Client: What is the target, and where does the antibody sit on it?

Consultant: It is a bacterial protein containing a DUF4242 domain. The site spans two helical stretches and their neighbouring loops.

Client: Here is the target sequence: MPTFMIVRDIPGASAMTEEQASQTVAMSEGTLTAMRGEGKDIAQERSFVVGDNIFCVYNASSAELIHEHSKRTGIPLTSVREVAGEIQHDTSGY

And here is the starting antibody Fv: VH: QVQLQQPGAELVRPGASVKLSCKASGYTFTNHNMNWFKQRPDQGLEWIGRILIALGYIHYNQKFKDKAILTVDRSSSTAYMQLSSLTSEDSAVYYCTRMDLVSSEVELKNYWGQGTSVTVSS VL: DVVMTQTPLSLPVSLGDQASISCRSSQTLVDVLGENYLHWYLQKPGQSPKLLIYKASNRKSGVPDRFSGSGSGTDFTLKISRVEAEDLGVYFCSQYDISSATFGGGTKLEIK

The predicted pose of the binder on its target:
Amino acid sequence: MPTFMIVRDIPGASAMTEEQASQTVAMSEGTLTAMRGEGKDIAQERSFVVGDNIFCVYNASSAELIHEHSKRTGIPLTSVREVAGEIQHDTSGY
Amino acid sequence: QVQLQQPGAELVRPGASVKLSCKASGYTFTNHNMNWFKQRPDQGLEWIGRILIALGYIHYNQKFKDKAILTVDRSSSTAYMQLSSLTSEDSAVYYCTRMDLVSSEVELKNYWGQGTSVTVSS
Amino acid sequence: DVVMTQTPLSLPVSLGDQASISCRSSQTLVDVLGENYLHWYLQKPGQSPKLLIYKASNRKSGVPDRFSGSGSGTDFTLKISRVEAEDLGVYFCSQYDISSATFGGGTKLEIK
């Protein structure tokens, strides 16, 4: 299943309170659960809050599903790019 | 049963500020957005802005960026809009509305408060 | 931003007439999901707007089948096949997304 890198420009993202973060996670995952119940293949893998941005890694059968999730939740979507591959170092001795 | 409760009227003086409330019930407040619209008599609806409540993310219509401030109180499920430096141009009915962007069911969900009539006069 | 232009601004009718209202947007309203995100509302005096038609052609539950919406892209039409007294009021077309919301200027449906 394809992997997508998502950028969300959200002023003040790094200043989110624990309550805001928890409520946003609940809303976003609730939407993903509803989409999966509709037979749509989509899941959040990881998300990182960096400055005024949230960077998300999602697994989905198409980019259209990423756009649908953004529209359903109202969470901003600045860009969506399909991941071509992963480059990983062996850091097991660290 | 979804409801958006707004006070019916506010009478205010020029130059003052007013804080309009919109109390939501019948759904999980933080899972949704809240929009505000201005409607002057015999005129169309002007969008003021939207707040995505969980995230606290706000998008303002540029025309209202220096006029309106959108906030929420999550514990009371209440959205607020503060209007500042009031003039007669601000006399209007102001609506809060939940306008879902995509239907997750058979139809699009769209809920409106009954509006607050703001009158700015001396 | 998106500009919505409605015609006519006033539409006098006799009861039982067909009515037709046009809405034109400055930009395509086909969203990234391929759907026409154009909606129609009716506002009666003293009331908030009520959604009638969503995504160009879908009637909201409880809306009579004499209402129909059509069009795509930038040009949309609302038709009422036989106007009844309860249909009188101001009709708005509208679009909204994450970053904007726009209503047309309205069309007042009134008795001749």

Consultant: Numbering runs sequentially along each chain, and residues without a chain label are the target's. One helical stretch presents Gln20, Gln23, Thr24 and Met27, and the other runs from Glu64 to Thr73. Loops supply Ile10, Pro11, Met16, Gly74, Ile75 and Pro76. All structures and outcomes here are computed predictions, judged at the interface rather than measured. The starting antibody is our first template.

Client: What happens with heavy-chain L55W/Y57Q plus light-chain L33K?

Consultant: Predicted affinity falls sharply, and the mutant has no reliable placement. In the template's CDR-H2, heavy-chain Leu55 rests on Ile10 and Met16, and heavy-chain Tyr57 covers Pro11 and Pro76. Light-chain Leu33 meets Glu64 and Glu68. Tryptophan may crowd the first patch or glutamine leave the prolines bare, but the mutations cannot be separated.

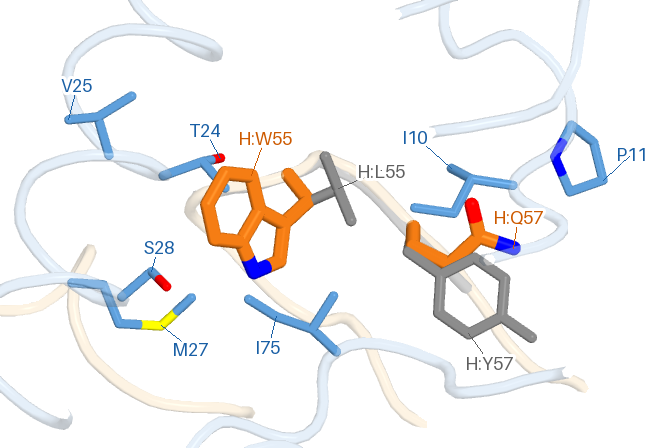
Heavy-chain L55W/Y57Q overlaid on the template pose near Ile10, Pro11 and Thr24, with old side chains gray, new ones orange and target residues blue. Only one of the repeated predictions is pictured each time, with dashes for its possible hydrogen bonds; the text counts only contacts that most of the models share.

Client: And heavy-chain L52H/A54H, both in CDR-H2?

Consultant: Predicted affinity drops steeply, with no dependable pose. Heavy-chain Leu52 lies against Met27 and Ile75, and heavy-chain Ala54 against Gln23 and Thr24. Two polar rings may fit poorly where a leucine and a methyl group sit.

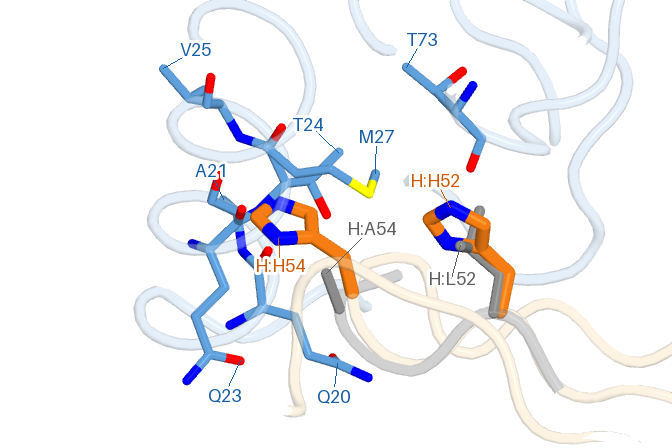
Heavy-chain L52H/A54H overlaid on the template pose near Gln23, Thr24 and Met27.

Client: How about heavy-chain L55I/V102T?

Consultant: Predicted affinity is essentially unchanged. Heavy-chain Ile55 keeps leucine's contacts, adding packing against Thr24 and a backbone hydrogen bond to Gln20. In CDR-H3, heavy-chain Thr102 only grazes Lys71 and Arg72, where valine nestles, and heavy-chain Glu105 nears the like-charged Glu38. Gains and losses may cancel.

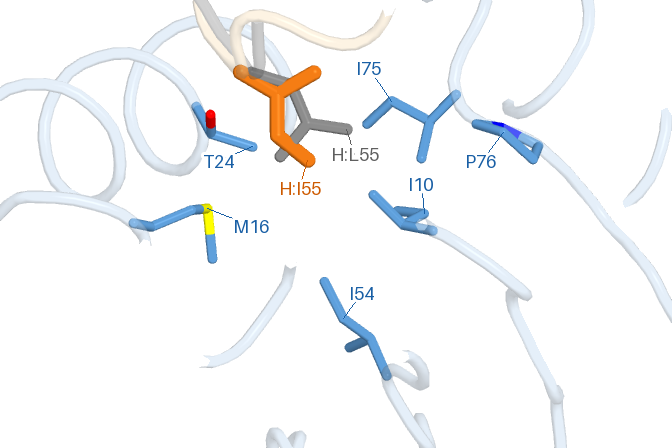
Heavy-chain L55I beside target Ile10, Met16 and Thr24.

Client: What of heavy-chain L52A with light-chain D31Y?

Consultant: There is a large fall in predicted affinity, and no trustworthy pose. Alanine has less reach toward Met27 and Ile75, while tyrosine cannot form the salt bridge that light-chain Asp31, in CDR-L1, makes with Lys71. Either could matter.

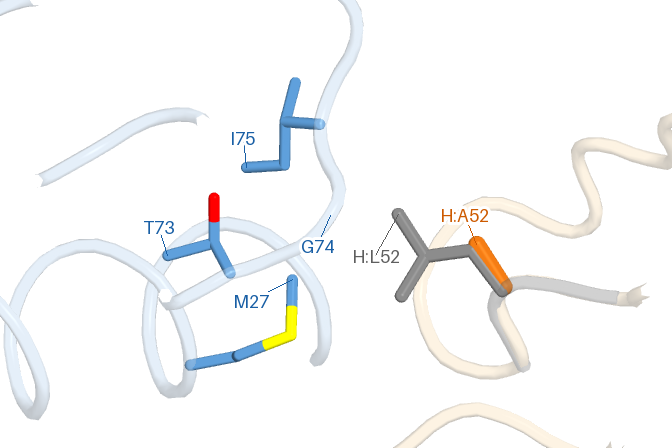
Heavy-chain L52A overlaid on the template pose near Met27 and Ile75.

Client: Suppose light-chain D31Y comes with heavy-chain N31W instead?

Consultant: Predicted affinity falls. Heavy-chain Trp31, in CDR-H1, spreads over Ala26, Met27 and Gly30, where asparagine only brushes Met27. Light-chain Tyr31 leans on Lys71 and hydrogen-bonds to the His67 backbone. However, the salt bridge disappears, as does the backbone hydrogen bond from heavy-chain Leu55 to Thr24, and the added surface apparently does not compensate.

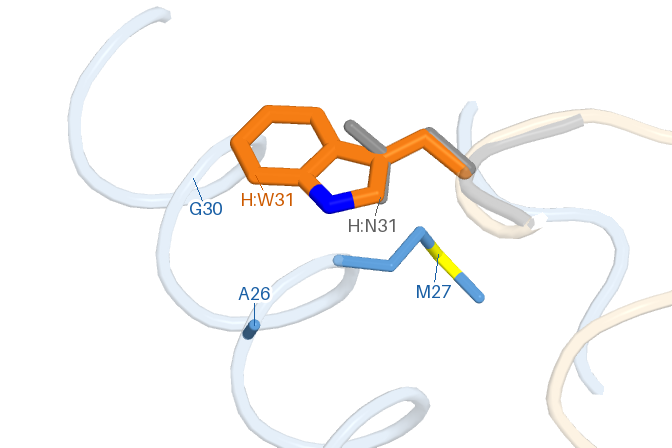
Heavy-chain N31W beside Ala26, Met27 and Gly30.

Client: What does heavy-chain L52I/L101Y do?

Consultant: Predicted affinity rises, and this mutant becomes the template. Heavy-chain Ile52 trades Met27 and Ile75 for Gly74. In CDR-H3, heavy-chain Tyr101 extends leucine's Lys71 contact to Arg72, while heavy-chain Val102 loses both. Heavy-chain Ala54 gains Met27, though heavy-chain Leu55 loses Met16. Heavy-chain Asn33 and His59 now hydrogen-bond to the backbones of Thr73 and Gly74, respectively. A closer fit to that turn may explain the gain, but neither mutation earns the credit alone.

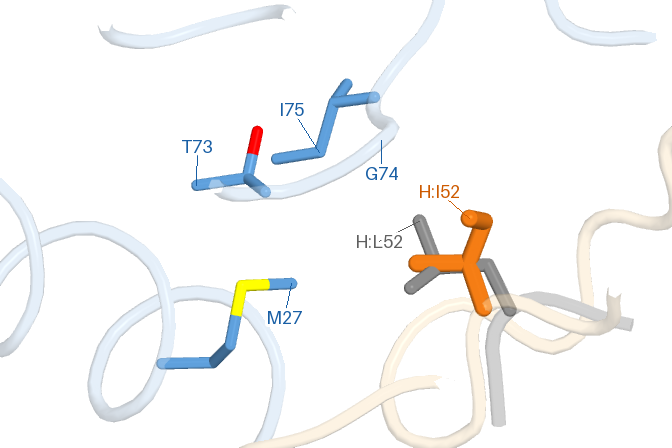
Heavy-chain L52I beside Met27, Gly74 and Ile75.

Client: From there, heavy-chain Y57V/Y101Q?

Consultant: Predicted affinity falls a long way. Heavy-chain Tyr57 covers Ile10, Pro11 and Pro76, whereas valine just skims Ile10. Heavy-chain Gln101 keeps Lys71 but loses Arg72, and several contacts with Gly74 vanish. Aromatic rings stack well on prolines, so losing that ring plausibly contributes.

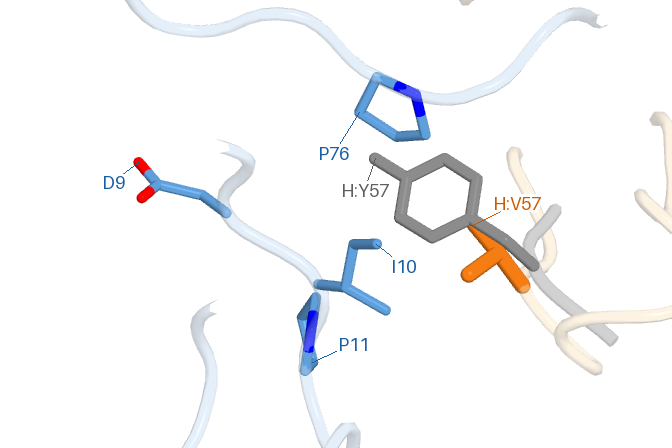
Heavy-chain Y57V beside Ile10, Pro11 and Pro76.

Client: And heavy-chain I52Q/A54H/G56H?

Consultant: Predicted affinity plunges, and the pose is uncertain. In the template, heavy-chain Ile52 meets Gly74, heavy-chain Gly56 grazes Gln20, and heavy-chain Ala54 tucks against Gln23, Thr24 and Met27, with a backbone hydrogen bond to Thr24. Larger polar residues probably crowd this close approach.

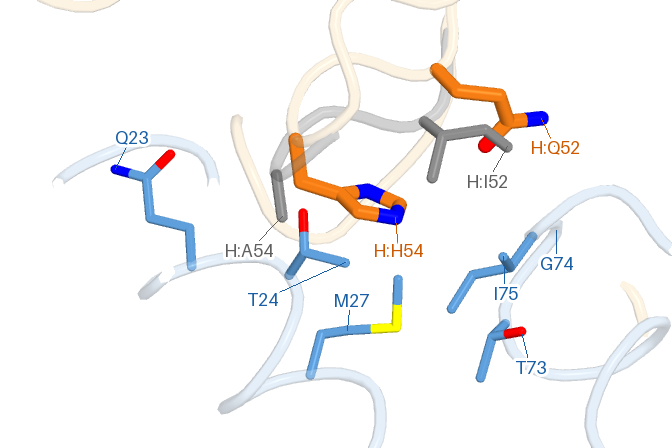
Heavy-chain I52Q/A54H near Thr24, Met27 and Gly74.

Client: How does heavy-chain N33Y fare with light-chain L33I/Y96D?

Consultant: Predicted affinity goes down. Heavy-chain Tyr33, in CDR-H1, lies against Thr73 and Gly74 but lacks asparagine's hydrogen bond. Light-chain Ile33 keeps Glu64 and loses Glu68. In CDR-L3, light-chain Asp96 replaces a tyrosine that makes no lasting contact, yet hardly reaches Lys71. The lost hydrogen bond is one possible cause.

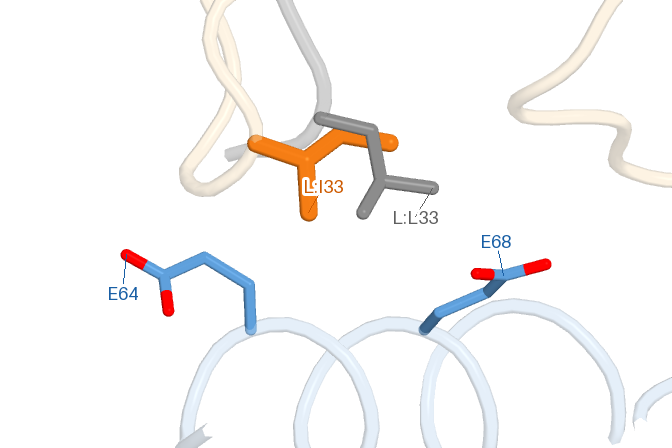
Light-chain L33I beside Glu64 and Glu68.

Client: What about heavy-chain A54E/Y57E/Y101R?

Consultant: The fall in predicted affinity is severe, with no credible placement. Glutamates would bring charge to alanine's snug spot by Thr24 and tyrosine's nonpolar proline patch, while arginine would face the positive Lys71 and Arg72. Any of these could be costly.

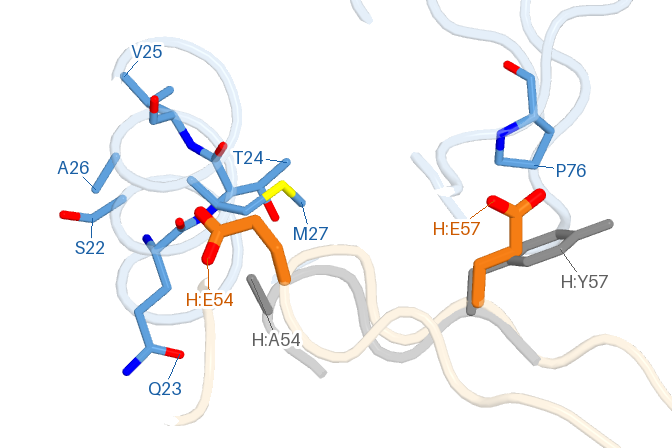
Heavy-chain A54E/Y57E overlaid on the template pose near Thr24, Met27 and Pro76.

Client: And heavy-chain A54S/L55I with light-chain L33S?

Consultant: Predicted affinity holds about level, so the template stays. Heavy-chain Ser54 retains all of alanine's contacts, suggesting that a small side chain suffices. Heavy-chain Ile55 adds packing against Met16 and Thr24. Light-chain Ser33 lets go of Glu64 and Glu68, though neighbouring light-chain Val32 picks up Glu64.

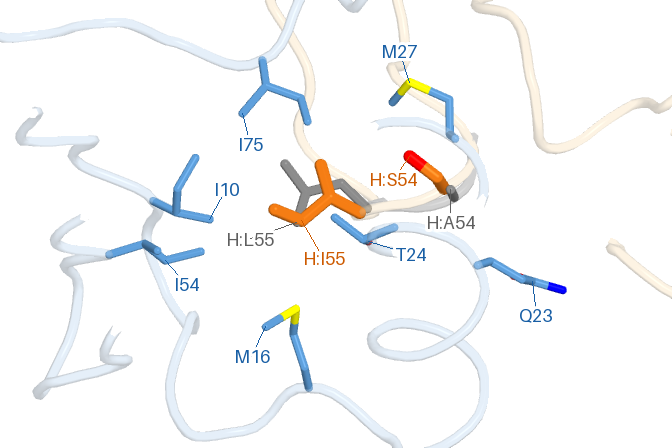
Heavy-chain A54S/L55I near Ile10, Met16, Thr24 and Met27.

Client: What follows from heavy-chain N31G/A54L plus light-chain I98M?

Consultant: Predicted affinity falls heavily, and no pose is convincing. Heavy-chain Asn31 only brushes Ala26 and Met27, while light-chain Ile98, in CDR-L3, meets Ser70 and Gly74. Leucine may be too large for alanine's place against the helix, although the other mutations could share the blame.

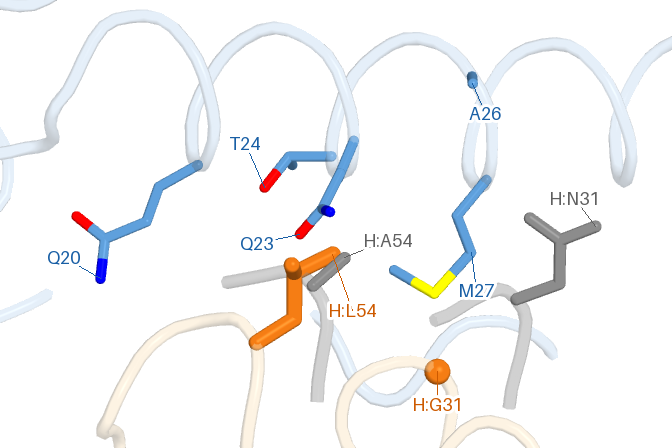
Heavy-chain N31G/A54L near Gln23, Thr24, Ala26 and Met27.

Client: How about heavy-chain Y57R with light-chain Y96F?

Consultant: Predicted affinity is much lower. Heavy-chain Arg57 keeps Pro76 but loses Ile10 and Pro11, and both hydrogen bonds to the Thr73 and Gly74 backbones go. Light-chain position 96 makes no lasting contact before or after, so the arginine is the likelier cause.

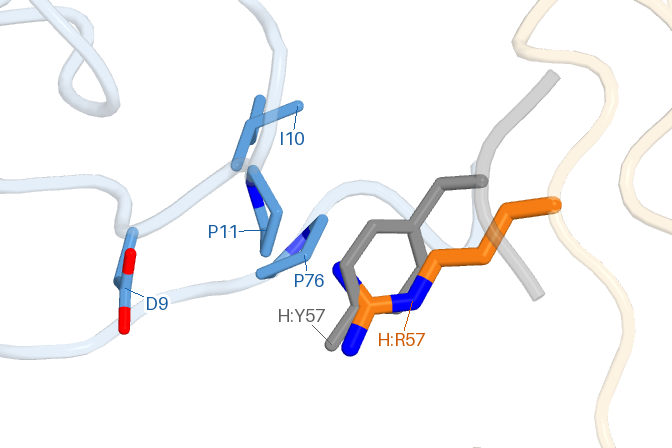
Heavy-chain Y57R beside Ile10, Pro11 and Pro76.

Client: What comes of heavy-chain L55M/Y101L/V106K?

Consultant: Predicted affinity rises, making this the new template. Heavy-chain Met55 reaches Ile10, Met16 and Ile75, where leucine packs only against Ile10, though the backbone hydrogen bond to Thr24 goes. A flexible nonpolar side chain may fill this patch better. Heavy-chain Leu101 keeps Lys71 and gives up Arg72, while heavy-chain Val102 regains Lys71. Heavy-chain Ile52 adds Ile75, and heavy-chain His59 adds Pro76. Position 106 in CDR-H3 has no stable target contact either way, so contacts explain no role for its lysine.

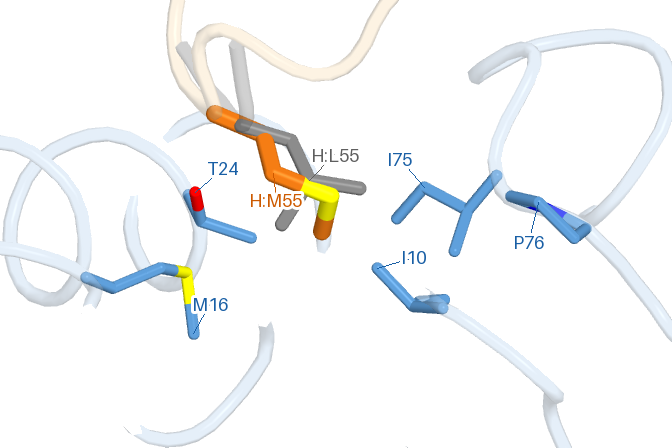
Heavy-chain L55M beside Ile10, Met16 and Ile75.

Client: On that template, heavy-chain N33R/I52V/A54L?

Consultant: Predicted affinity drops sharply, leaving no reliable pose. Arginine replaces the asparagine bonded to the Thr73 backbone, valine shortens the side chain meeting Gly74 and Ile75, and leucine adds bulk against Gln23 and Met27. Crowding is again plausible but not isolated.

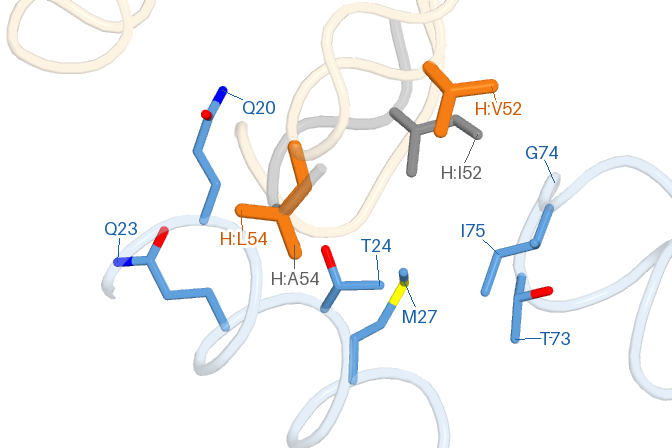
Heavy-chain I52V/A54L near Gln23, Met27, Gly74 and Ile75.

Client: And heavy-chain V102I with light-chain D31N?

Consultant: Predicted affinity falls greatly. Light-chain Asn31 resembles aspartate in shape but lacks its charge, losing the salt bridge and scarcely meeting Lys71. Heavy-chain Ile102 keeps Arg72 but also loses Lys71, and the hydrogen bond from heavy-chain His59 to Gly74 goes. Together, these losses suggest that holding Lys71 matters.

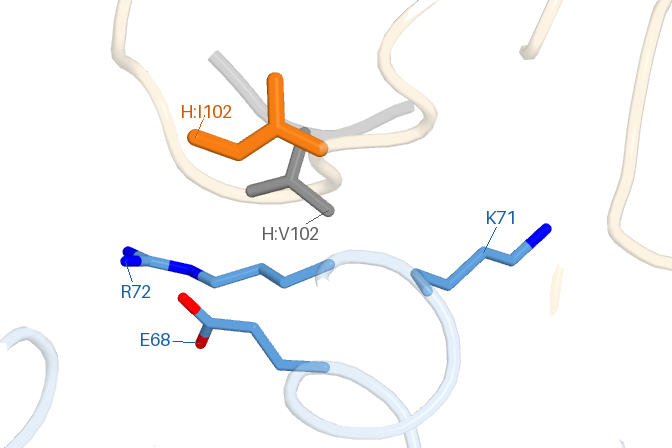
Heavy-chain V102I beside Glu68, Lys71 and Arg72.

Client: What about heavy-chain R50M/H59G, in CDR-H2?

Consultant: Predicted affinity hardly moves, and the template stands. Heavy-chain Arg50 only grazes Gly74, and methionine makes no lasting contact. Heavy-chain Gly59 gives up histidine's Gly74 hydrogen bond and Pro76 contact, and heavy-chain Ile52 loses Gly74 and Ile75. Heavy-chain Asn33 shifts its hydrogen bond from Thr73 to Gly74, and light-chain Ile98 regains Gly74, which may compensate.

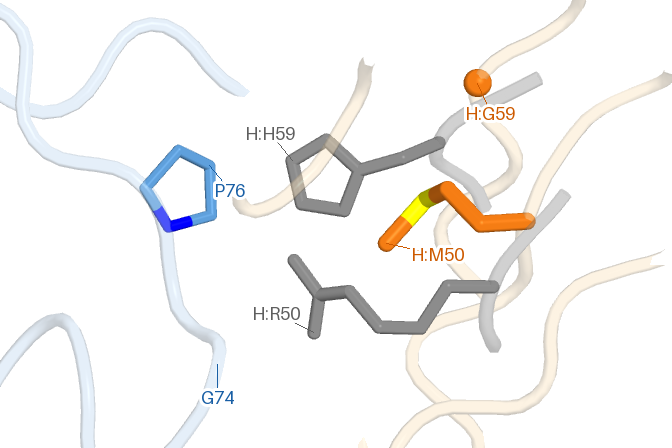
Heavy-chain R50M/H59G near Gly74 and Pro76.

Client: Which design comes out best overall?

Consultant: The one carrying heavy-chain L52I/L55M/V106K, with heavy-chain position 101 back at its original leucine. Its predicted affinity is far above the start, and its modelled interface is confident.

Its sequence is: VH: QVQLQQPGAELVRPGASVKLSCKASGYTFTNHNMNWFKQRPDQGLEWIGRIIIAMGYIHYNQKFKDKAILTVDRSSSTAYMQLSSLTSEDSAVYYCTRMDLVSSEKELKNYWGQGTSVTVSS VL: DVVMTQTPLSLPVSLGDQASISCRSSQTLVDVLGENYLHWYLQKPGQSPKLLIYKASNRKSGVPDRFSGSGSGTDFTLKISRVEAEDLGVYFCSQYDISSATFGGGTKLEIK

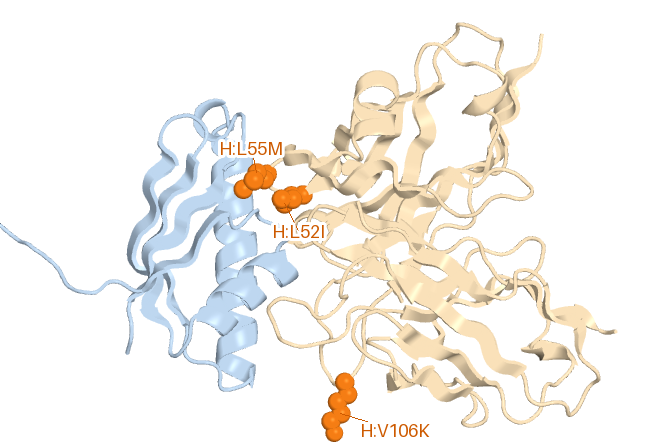
The whole final complex, with the target pale blue, the binder pale orange and side chains that differ from the start as orange spheres.

Client: So what does this target want from a binder?

Consultant: The predictions favor nonpolar coverage of its loops by CDR-H2. That means heavy-chain Ile52 against Gly74 and Ile75, heavy-chain Met55 among Ile10, Met16 and Ile75, and heavy-chain Tyr57 across Ile10, Pro11 and Pro76. Heavy-chain position 54 suits alanine or serine against the helix. Heavy-chain Asn33 supplies a hydrogen bond to the target backbone, while heavy-chain His59 appears replaceable.

They also favor surrounding Lys71, with salt bridges from light-chain Asp31 and Asp97 and packing from heavy-chain Leu101 and Val102 and light-chain Leu33 and Ile98.

Avoid enlarging heavy-chain position 54 beyond serine, putting polar or smaller residues at heavy-chain position 52, replacing heavy-chain Tyr57, or removing the charge of light-chain Asp31. Every mutant with such a change falls in predicted affinity, though each carries other mutations too, so these remain inferences.